Q: A phenylalanine on a strand of the target, a pentapeptide repeat-containing protein from Limosilactobacillus oris, meets several side chains of a nanobody binder. What surrounds it?

The target is: MVKTYEDQEFNQVTQGATELSDLKFVDCQFNNCRFEDLTLTNVQLQECSFRHCTIANVTTTFSAGRNLQFEQCNLIGISWGELVIDKYSLVIDRLTNSLLKYNNFIGMELPNFSFTTNEILNSNFEDCNLQKAQFNGCELADTQFISDDLRRADFTADIKIK

The starting binder is: QVQLVESGGGSVQAGGSLRLSCAASGSTYSLLAMAWFRQAPGKGREGVAVIGKRKFYEDAVKGRFTISQDNAKNTLYLQMNSLKPEDTAMYYCAAMYLNDDDDDDDDYDWENYWGQGTQVTVSS

Modelled complex:
Amino acid sequence: MVKTYEDQEFNQVTQGATELSDLKFVDCQFNNCRFEDLTLTNVQLQECSFRHCTIANVTTTFSAGRNLQFEQCNLIGISWGELVIDKYSLVIDRLTNSLLKYNNFIGMELPNFSFTTNEILNSNFEDCNLQKAQFNGCELADTQFISDDLRRADFTADIKIK
Amino acid sequence: QVQLVESGGGSVQAGGSLRLSCAASGSTYSLLAMAWFRQAPGKGREGVAVIGKRKFYEDAVKGRFTISQDNAKNTLYLQMNSLKPEDTAMYYCAAMYLNDDDDDDDDYDWENYWGQGTQVTVSS
């Protein structure tokens, strides 16, 4: 039995070191939440936003996500490809002002996607469509791009002299 | 209407093996993933193994259970080796389908279906 949350706000929720299953979130907002060391099974996320959240070491299986937005988040050890379950899924709609560390983007469609306001450290993009993706002004230390389509991607690091 | 029918449950001594099967029928939608869940008496239902783009196993069954699929027949299997008393539970098959009835590819939903379950009992 799936428990569904629709149009809900979750503020200052801390959840960790456990397994959660059979959850569906539609049009939900997560503000100032901490989700760490979670295994999520049969979890669906649709049209959800995360602001000022820490999400670390979360494994998702039998799960799916689409049109997710992240702002001012700490995203650590996330494998985004786990949420790509069908050919129509656009998992991430927007990612801004966030720290990503040890993230894996494998097999994702991200044409024209803007990463410009983020720090993406020690992370991996593999087999992605990144045509026209914008990484300008993005911190990319120790981040690898393997077998990606990077045609017309923008990696201009400093538009402005510091 | 989608139907999922489990079979292969039963009683076995600790250290034994069982193979569960789940036959899926009745959908014209694209099958996205299948899974085994289990529920022990007095506990919530928990995920055991999933097969989709890749396979996943919960920590308690890694190395002992193997999920596999025969897509031509829409049959899901769970090979359960080195069974322990804590594996005693009702095992449920689950499937996720893409409902894309609208001609617009951006208007879709994910539908989950569940079987009736098959009992696995592991005695000392």
């Amino acid at each position: 039995m799936v428990k569904t949350y629709e149009d809900q706000e979750f503020n200052q929720v801390t959840q960790g070191a456990t397994e959660l299953s059979d959850l569906k979130f539609v049009d939900c907002q997560f503000n100032n939440c901490r989700f760490e060391d979670l295994t999520l099974t049969n979890v669906q996320l649709q049209e959800c936003s995360f602001r000022h959240c820490t999400i670390a070491n979360v494994t998702t299986t039998f799960s799916a996500g689409r049109n997710l937005q992240f702002e001012q988040c700490n995203l650590i050890g996330i494998s985004w490809g786990e949420l790509v379950i069908d050919k129509y899924s656009l998992v991430i709609d927007r990612l801004t002002n966030s720290l990503l560390k040890y993230n894996n983007f494998i097999g994702m469609e991200l044409p024209n996607f803007s990463f410009t306001t983020n720090e993406i450290l020690n992370s991996n993009f593999e087999d992605c469509n990144l045509q026209k993706a914008q990484f300008n002004g993005c911190e990319l230390a120790d981040t690898q791009f393997i077998s990606d389509d990077l045609r017309r991607a923008d990696f201009t690091a400093d538009i402005k002299i510091k | 209407q989608v139907q999922l029918v489990e079979s292969g449950g039963g009683s076995v001594q600790a250290g034994g093996s069982l193979r569960l099967s789940c036959a899926a029928s009745g959908s014209t939608y694209s099958l996205l993933a299948m899974a085994w869940f289990r529920q022990a008496p007095g506990k919530g239902r928990e995920g055991v193994a999933v097969i989709g783009k890749r396979k996943f196993y919960e920590d308690a069954v890694k190395g002992r259970f193997t999920i596999s699929q025969d897509n031509a027949k829409n049959t899901l299997y769970l090979q359960m080796n080195s069974l322990k008393p804590e594996d005693t539970a009702m095992y449920y098959c689950a499937a996720m389908y893409l409902n894309d009835d609208d001609d617009d590819d951006d208007d879709y939903d994910w539908e989950n279906y569940w079987g009736q379950g098959t009992q696995v009992t592991v005695s000392s």

A: All structures and outcomes here are computed predictions, untested by experiment. Numbering is sequential along each chain, not by an antibody scheme. That residue, target Phe62, touches binder Ala33, Ala35, Phe37, Val50, Ala94 and Met96.

Q: The V50I mutation changes one of those, the CDR2 valine on target Phe62. Is the mutant predicted to bind more tightly than its parent, the best design so far?

A: No, predicted binding is far weaker, and no reliable pose emerges. The extra carbon may crowd Phe62 in this parent's arrangement.

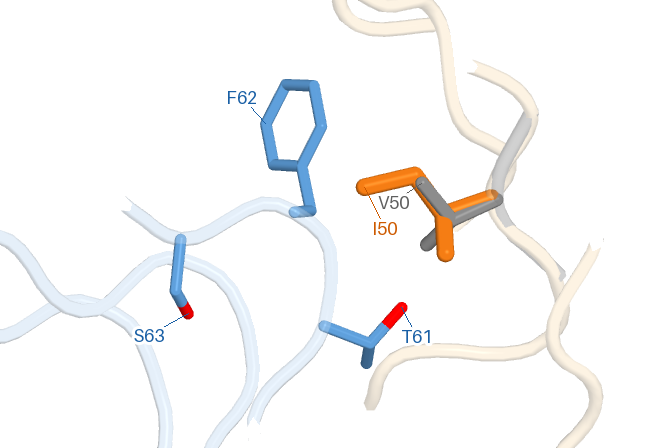
V50I laid onto the parent's pose, with the old side chain gray, the new one orange, and target Thr61, Phe62 and Ser63 blue. Dashes in these pictures mark polar contacts in a single prediction; the discussion ignores those that don't recur across predictions.

Q: Binder Leu32, in CDR1, rests against target Ile85 and Asp86. Does L32G enhance modelled binding?

A: No, it greatly reduces it, leaving the binder's placement uncertain. Glycine has no side chain to pack against that target loop, and may also loosen CDR1.

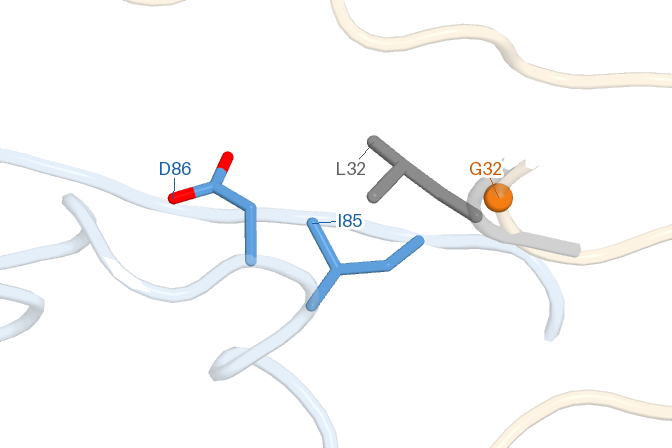
L32G laid onto the parent's pose, beside target Ile85 and Asp86.

Q: V50M returns to the binder valine on target Phe62. Is this mutant expected to be less sticky?

A: Yes, much less sticky in the prediction, with no dependable pose. Methionine is flexible but longer than valine, again suggesting little spare room in this parent.

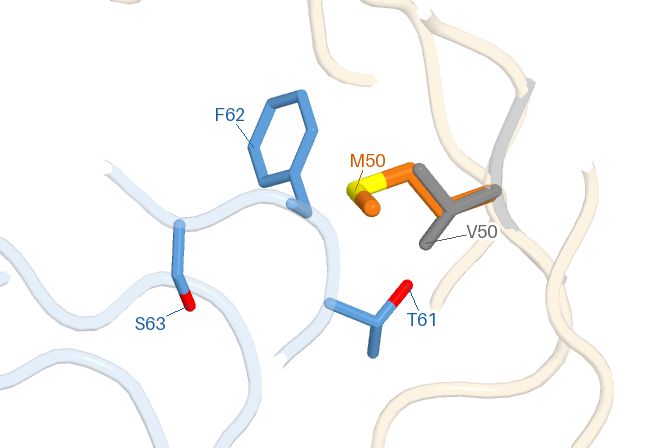
V50M laid onto the parent's pose, beside target Thr61, Phe62 and Ser63.

Q: Binder Phe56, in CDR2, lies against target Thr61. Would F56L leave predicted binding unaffected?

A: No, it would drop, and the complex cannot be placed with confidence. Leucine is still hydrophobic, so the broad aromatic face may be what is missed.

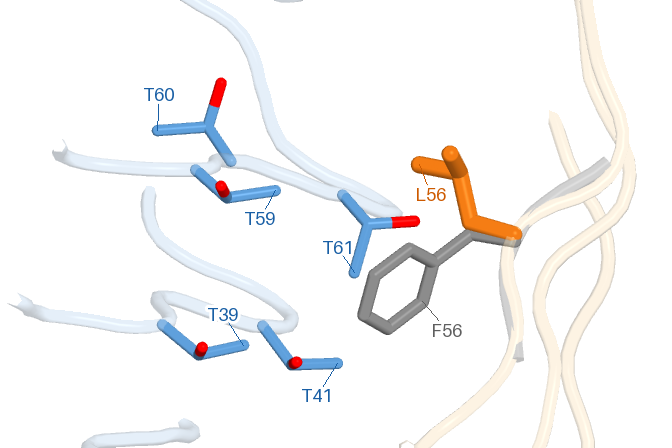
F56L laid onto the parent's pose, near target Thr39, Thr41, Thr59, Thr60 and Thr61.

Q: Binder Ser30, in CDR1, has no consistent contact with the target. Does the S30E mutant bind more tightly in the model?

A: Yes, predicted binding is tighter, and this becomes the parent. Glu30 hydrogen-bonds to target Tyr88, probably because the longer side chain spans a gap that serine cannot.

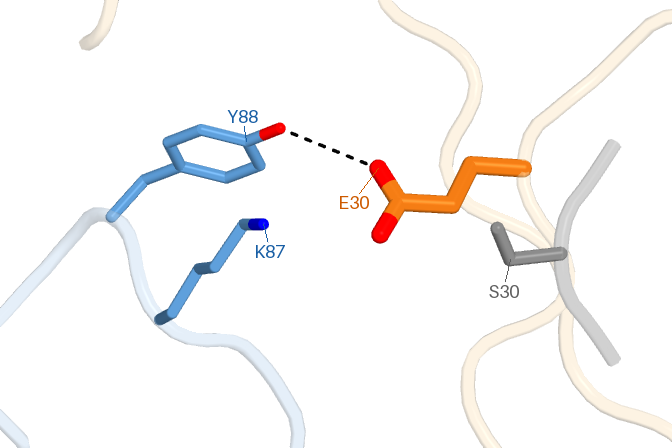
S30E with target Lys87 and Tyr88.

Q: Binder Glu58, in CDR2, also lacks a steady partner on the target. Does E58A enhance computed binding?

A: Yes, greatly, and it is carried forward with S30E. Ala58 makes no lasting contact either, but the interface shifts. Binder Glu30 gains a salt bridge to target Lys87, and binder Leu32 and Ala33 meet target Val84. Binder Leu32 and Met96 leave target Ile85, and binder Trp110 loses a backbone hydrogen bond to target Gln44. Removing an unpaired charge may let the binder settle better, though the effect appears indirect.

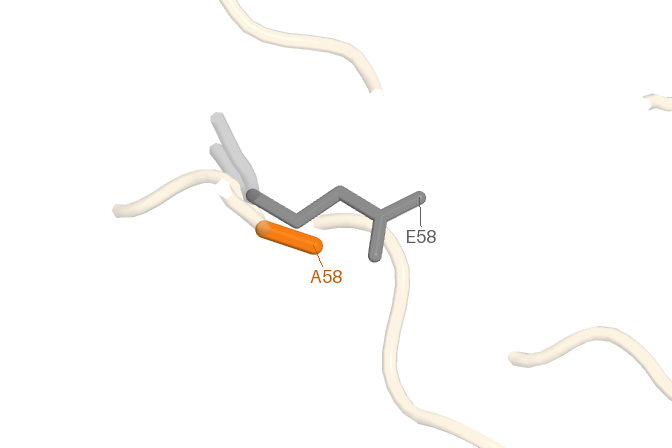
E58A, with no target residue close enough to be drawn.

Q: In this parent, binder Phe56 sits against target Gly81 and Glu82. With F56Y, is the binder predicted to become less sticky?

A: No, about equally sticky, so the parent stays. Tyr56 keeps the Glu82 contact and hydrogen-bonds to the Gly81 backbone. That bond may only repay the cost of taking the hydroxyl out of water.

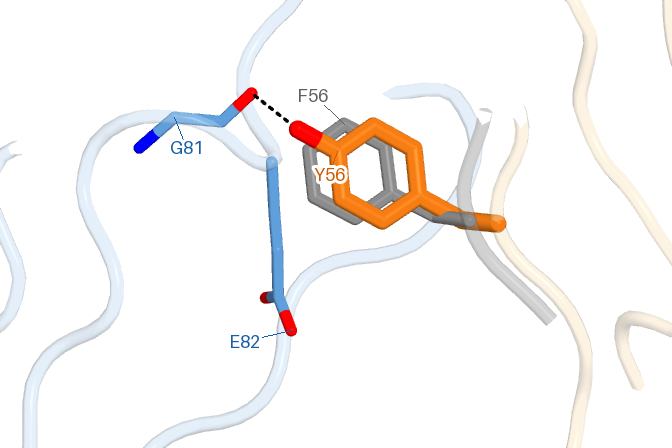
F56Y with target Gly81 and Glu82.

Q: Binder Tyr108, in CDR3, leans on target Arg66 and Tyr88, with a backbone hydrogen bond to Arg66 and another hydrogen bond to target Ser89. Is it true that Y108R would leave modelled binding unaffected?

A: Yes, essentially, and it is not kept. Arg108 retains the backbone bond and the Tyr88 contact, which may explain why its positive charge is tolerated beside Arg66.

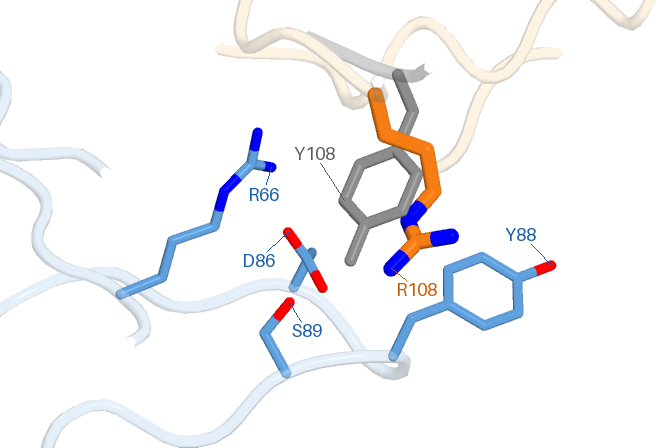
Y108R with target Arg66, Asp86, Tyr88 and Ser89.

Q: Binder Arg54, in CDR2, contacts target Ile106. Is the R54W mutant expected to bind more tightly than the parent?

A: No, predicted binding is far weaker. Trp54 only grazes target Gly81 and Ile106. The binder loses its salt bridge to target Lys87, and its packing moves from target Val84 back to Ile85. The rigid ring seems to undo much of the shift that accompanies E58A.

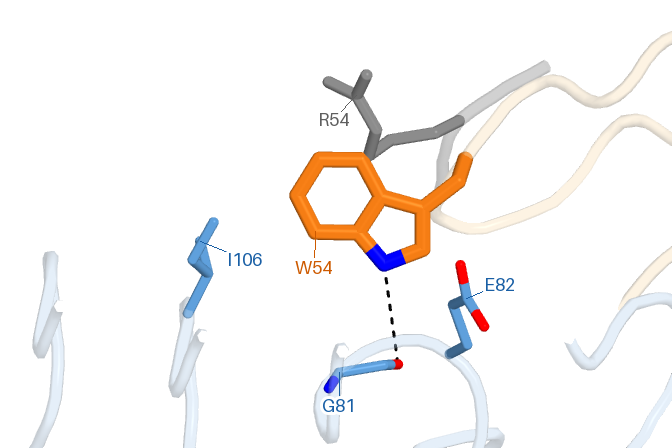
R54W near target Gly81, Glu82 and Ile106, with the parent laid onto the mutant's pose.

Q: Binder Ala35, in CDR1, touches target Phe62. Does A35Y enhance predicted binding?

A: Yes, it does, and it joins S30E and E58A in the parent. Tyr35 lies against Phe62, which gains binder Ala58 as a neighbour and loses binder Ala94 and Met96. Binder Phe37 and Phe56 pick up target Asn42 and Thr61, respectively. An aromatic partner plausibly covers Phe62 better than a methyl group does.

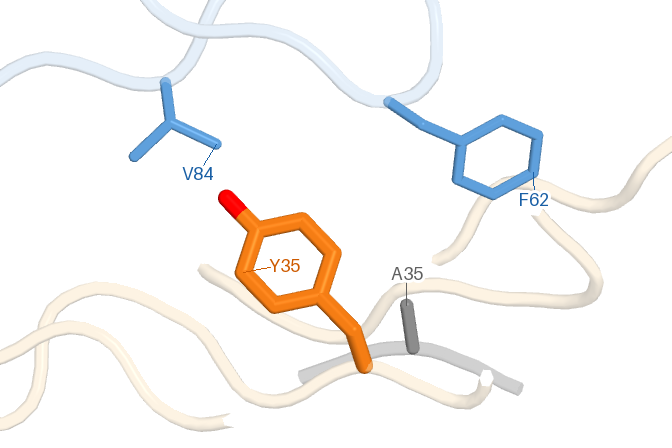
A35Y with target Phe62 and Val84.

Q: Binder Trp110, in CDR3, spreads over target Gln44, Gln46, Ala64, Gly65, Arg66 and Ile85, and hydrogen-bonds to target Asp86. Does W110I make the modelled binder less sticky?

A: Yes, far less sticky by prediction. Ile110 still reaches Gln44, Gln46 and Arg66 and makes a backbone hydrogen bond to target Lys24, but the other contacts go, as does the binder's salt bridge to target Lys87. Isoleucine lacks both the flat indole surface and its NH donor, which likely explains the loss.

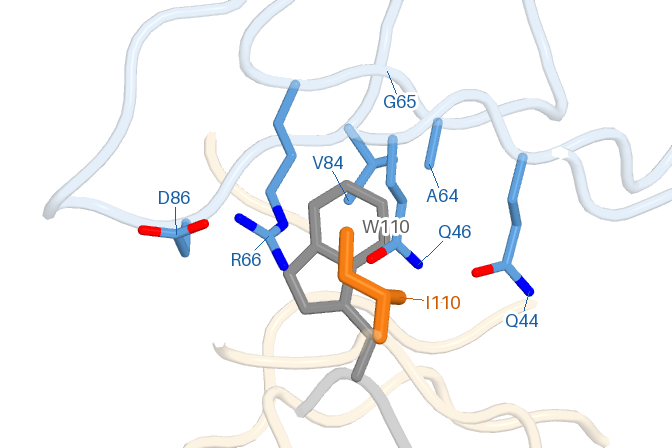
W110I with target Gln44, Gln46, Ala64, Gly65, Arg66, Val84 and Asp86.

Q: Binder Phe56 now rests on target Thr61 and Glu82. Would F56Y leave computed binding unaffected in this parent?

A: Yes, essentially unaffected, and phenylalanine stays. Tyr56 keeps both contacts, while binder Arg54 gains a salt bridge to target Asp127 without evident benefit. The ring, common to both residues, seems to do the work.

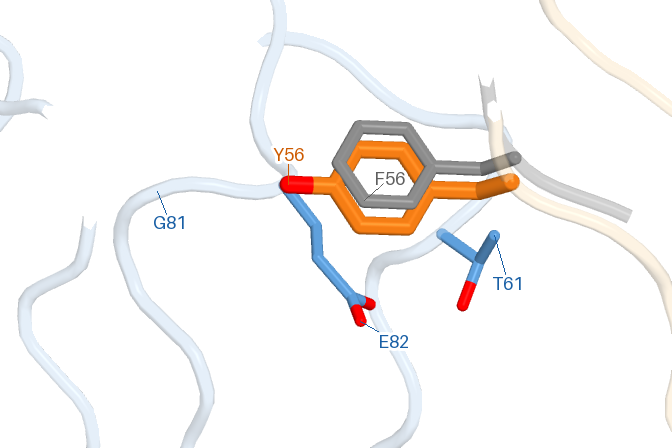
F56Y with target Thr61, Gly81 and Glu82.

Q: Binder Val50 still touches target Phe62. Is V50I predicted to bind more tightly than the current parent?

A: No, predicted binding is essentially unchanged, and valine stays. Ile50 keeps the Phe62 contact. The same mutation is very costly in the starting design, so the rearranged interface may offer more room, though no mutant isolates which intervening change allows it.

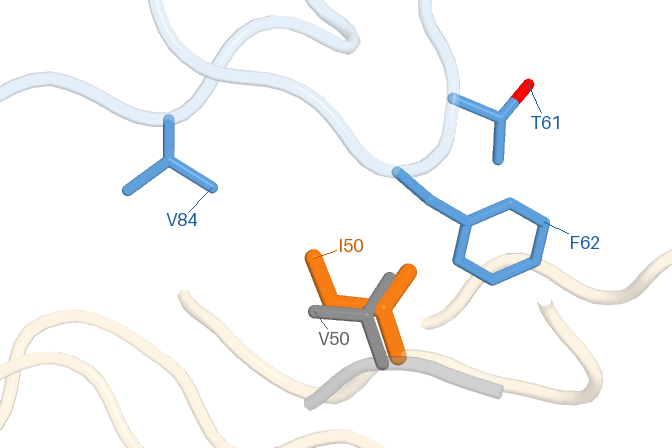
V50I with target Thr61, Phe62 and Val84.

Q: Binder Asn112, in CDR3, hydrogen-bonds to target Gln44. Does N112T enhance modelled binding?

A: No, it is about unaltered, and the parent stands. Thr112 merely brushes Gln44, and binder Glu30 loses its salt bridge to target Lys87. Neither polar link appears essential here.

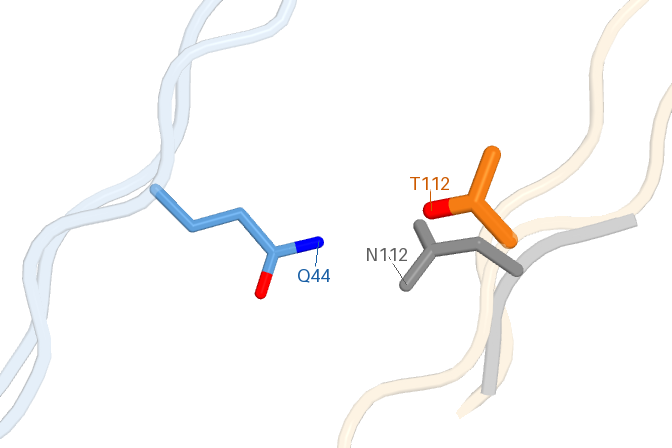
N112T with target Gln44.

Q: N112M replaces that same binder asparagine, the partner of target Gln44. Is the mutant expected to be less sticky?

A: No, about equally sticky in the model, and it is not kept. Met112 only skims target Asn42, which binder Trp114 no longer touches, while binder Asp109 gains a salt bridge to target Lys24. These changes may cancel, or the position may simply contribute little.

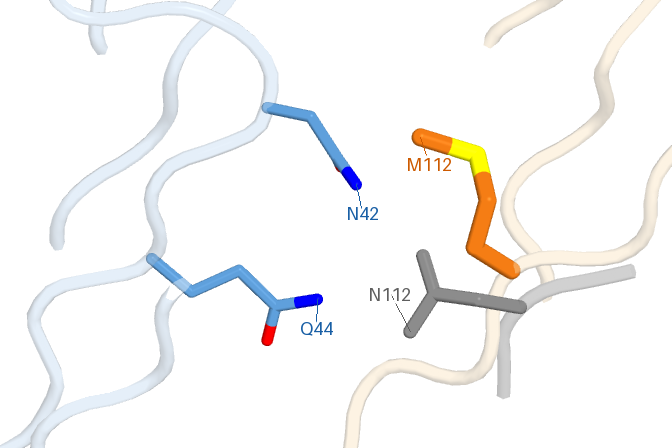
N112M with target Asn42 and Gln44.

Q: Which design comes out best overall?

A: The one carrying S30E, E58A and A35Y. It is predicted to bind far better than the start, with a confidently modelled interface.

Its sequence is: QVQLVESGGGSVQAGGSLRLSCAASGSTYELLAMYWFRQAPGKGREGVAVIGKRKFYADAVKGRFTISQDNAKNTLYLQMNSLKPEDTAMYYCAAMYLNDDDDDDDDYDWENYWGQGTQVTVSS

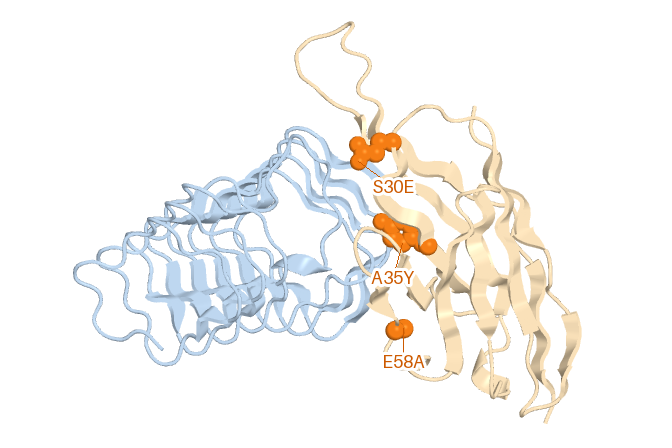
The whole final complex, with the target pale blue, the binder pale orange, and side chains that differ from the start as orange spheres.

Q: What does this target want from a binder?

A: The predictions favor an aromatic and hydrophobic cradle for target Phe62, made of binder Tyr35, Phe37, Val50 and a small, uncharged Ala58. They favor binder Trp110 lying across the target's strands and bonding to its Asp86, and an aromatic ring at binder position 56. Along the target loop from Val84 to Tyr88, they favor binder Leu32 for packing and Glu30 for polar reach. Binder positions 108 and 112 tolerate the replacements tried.

They argue against stripping the side chain from binder position 32, making 56 or 110 aliphatic, placing tryptophan at 54, or keeping glutamate at 58. Enlarging Val50 brings no predicted gain, and its cost depends on the parent.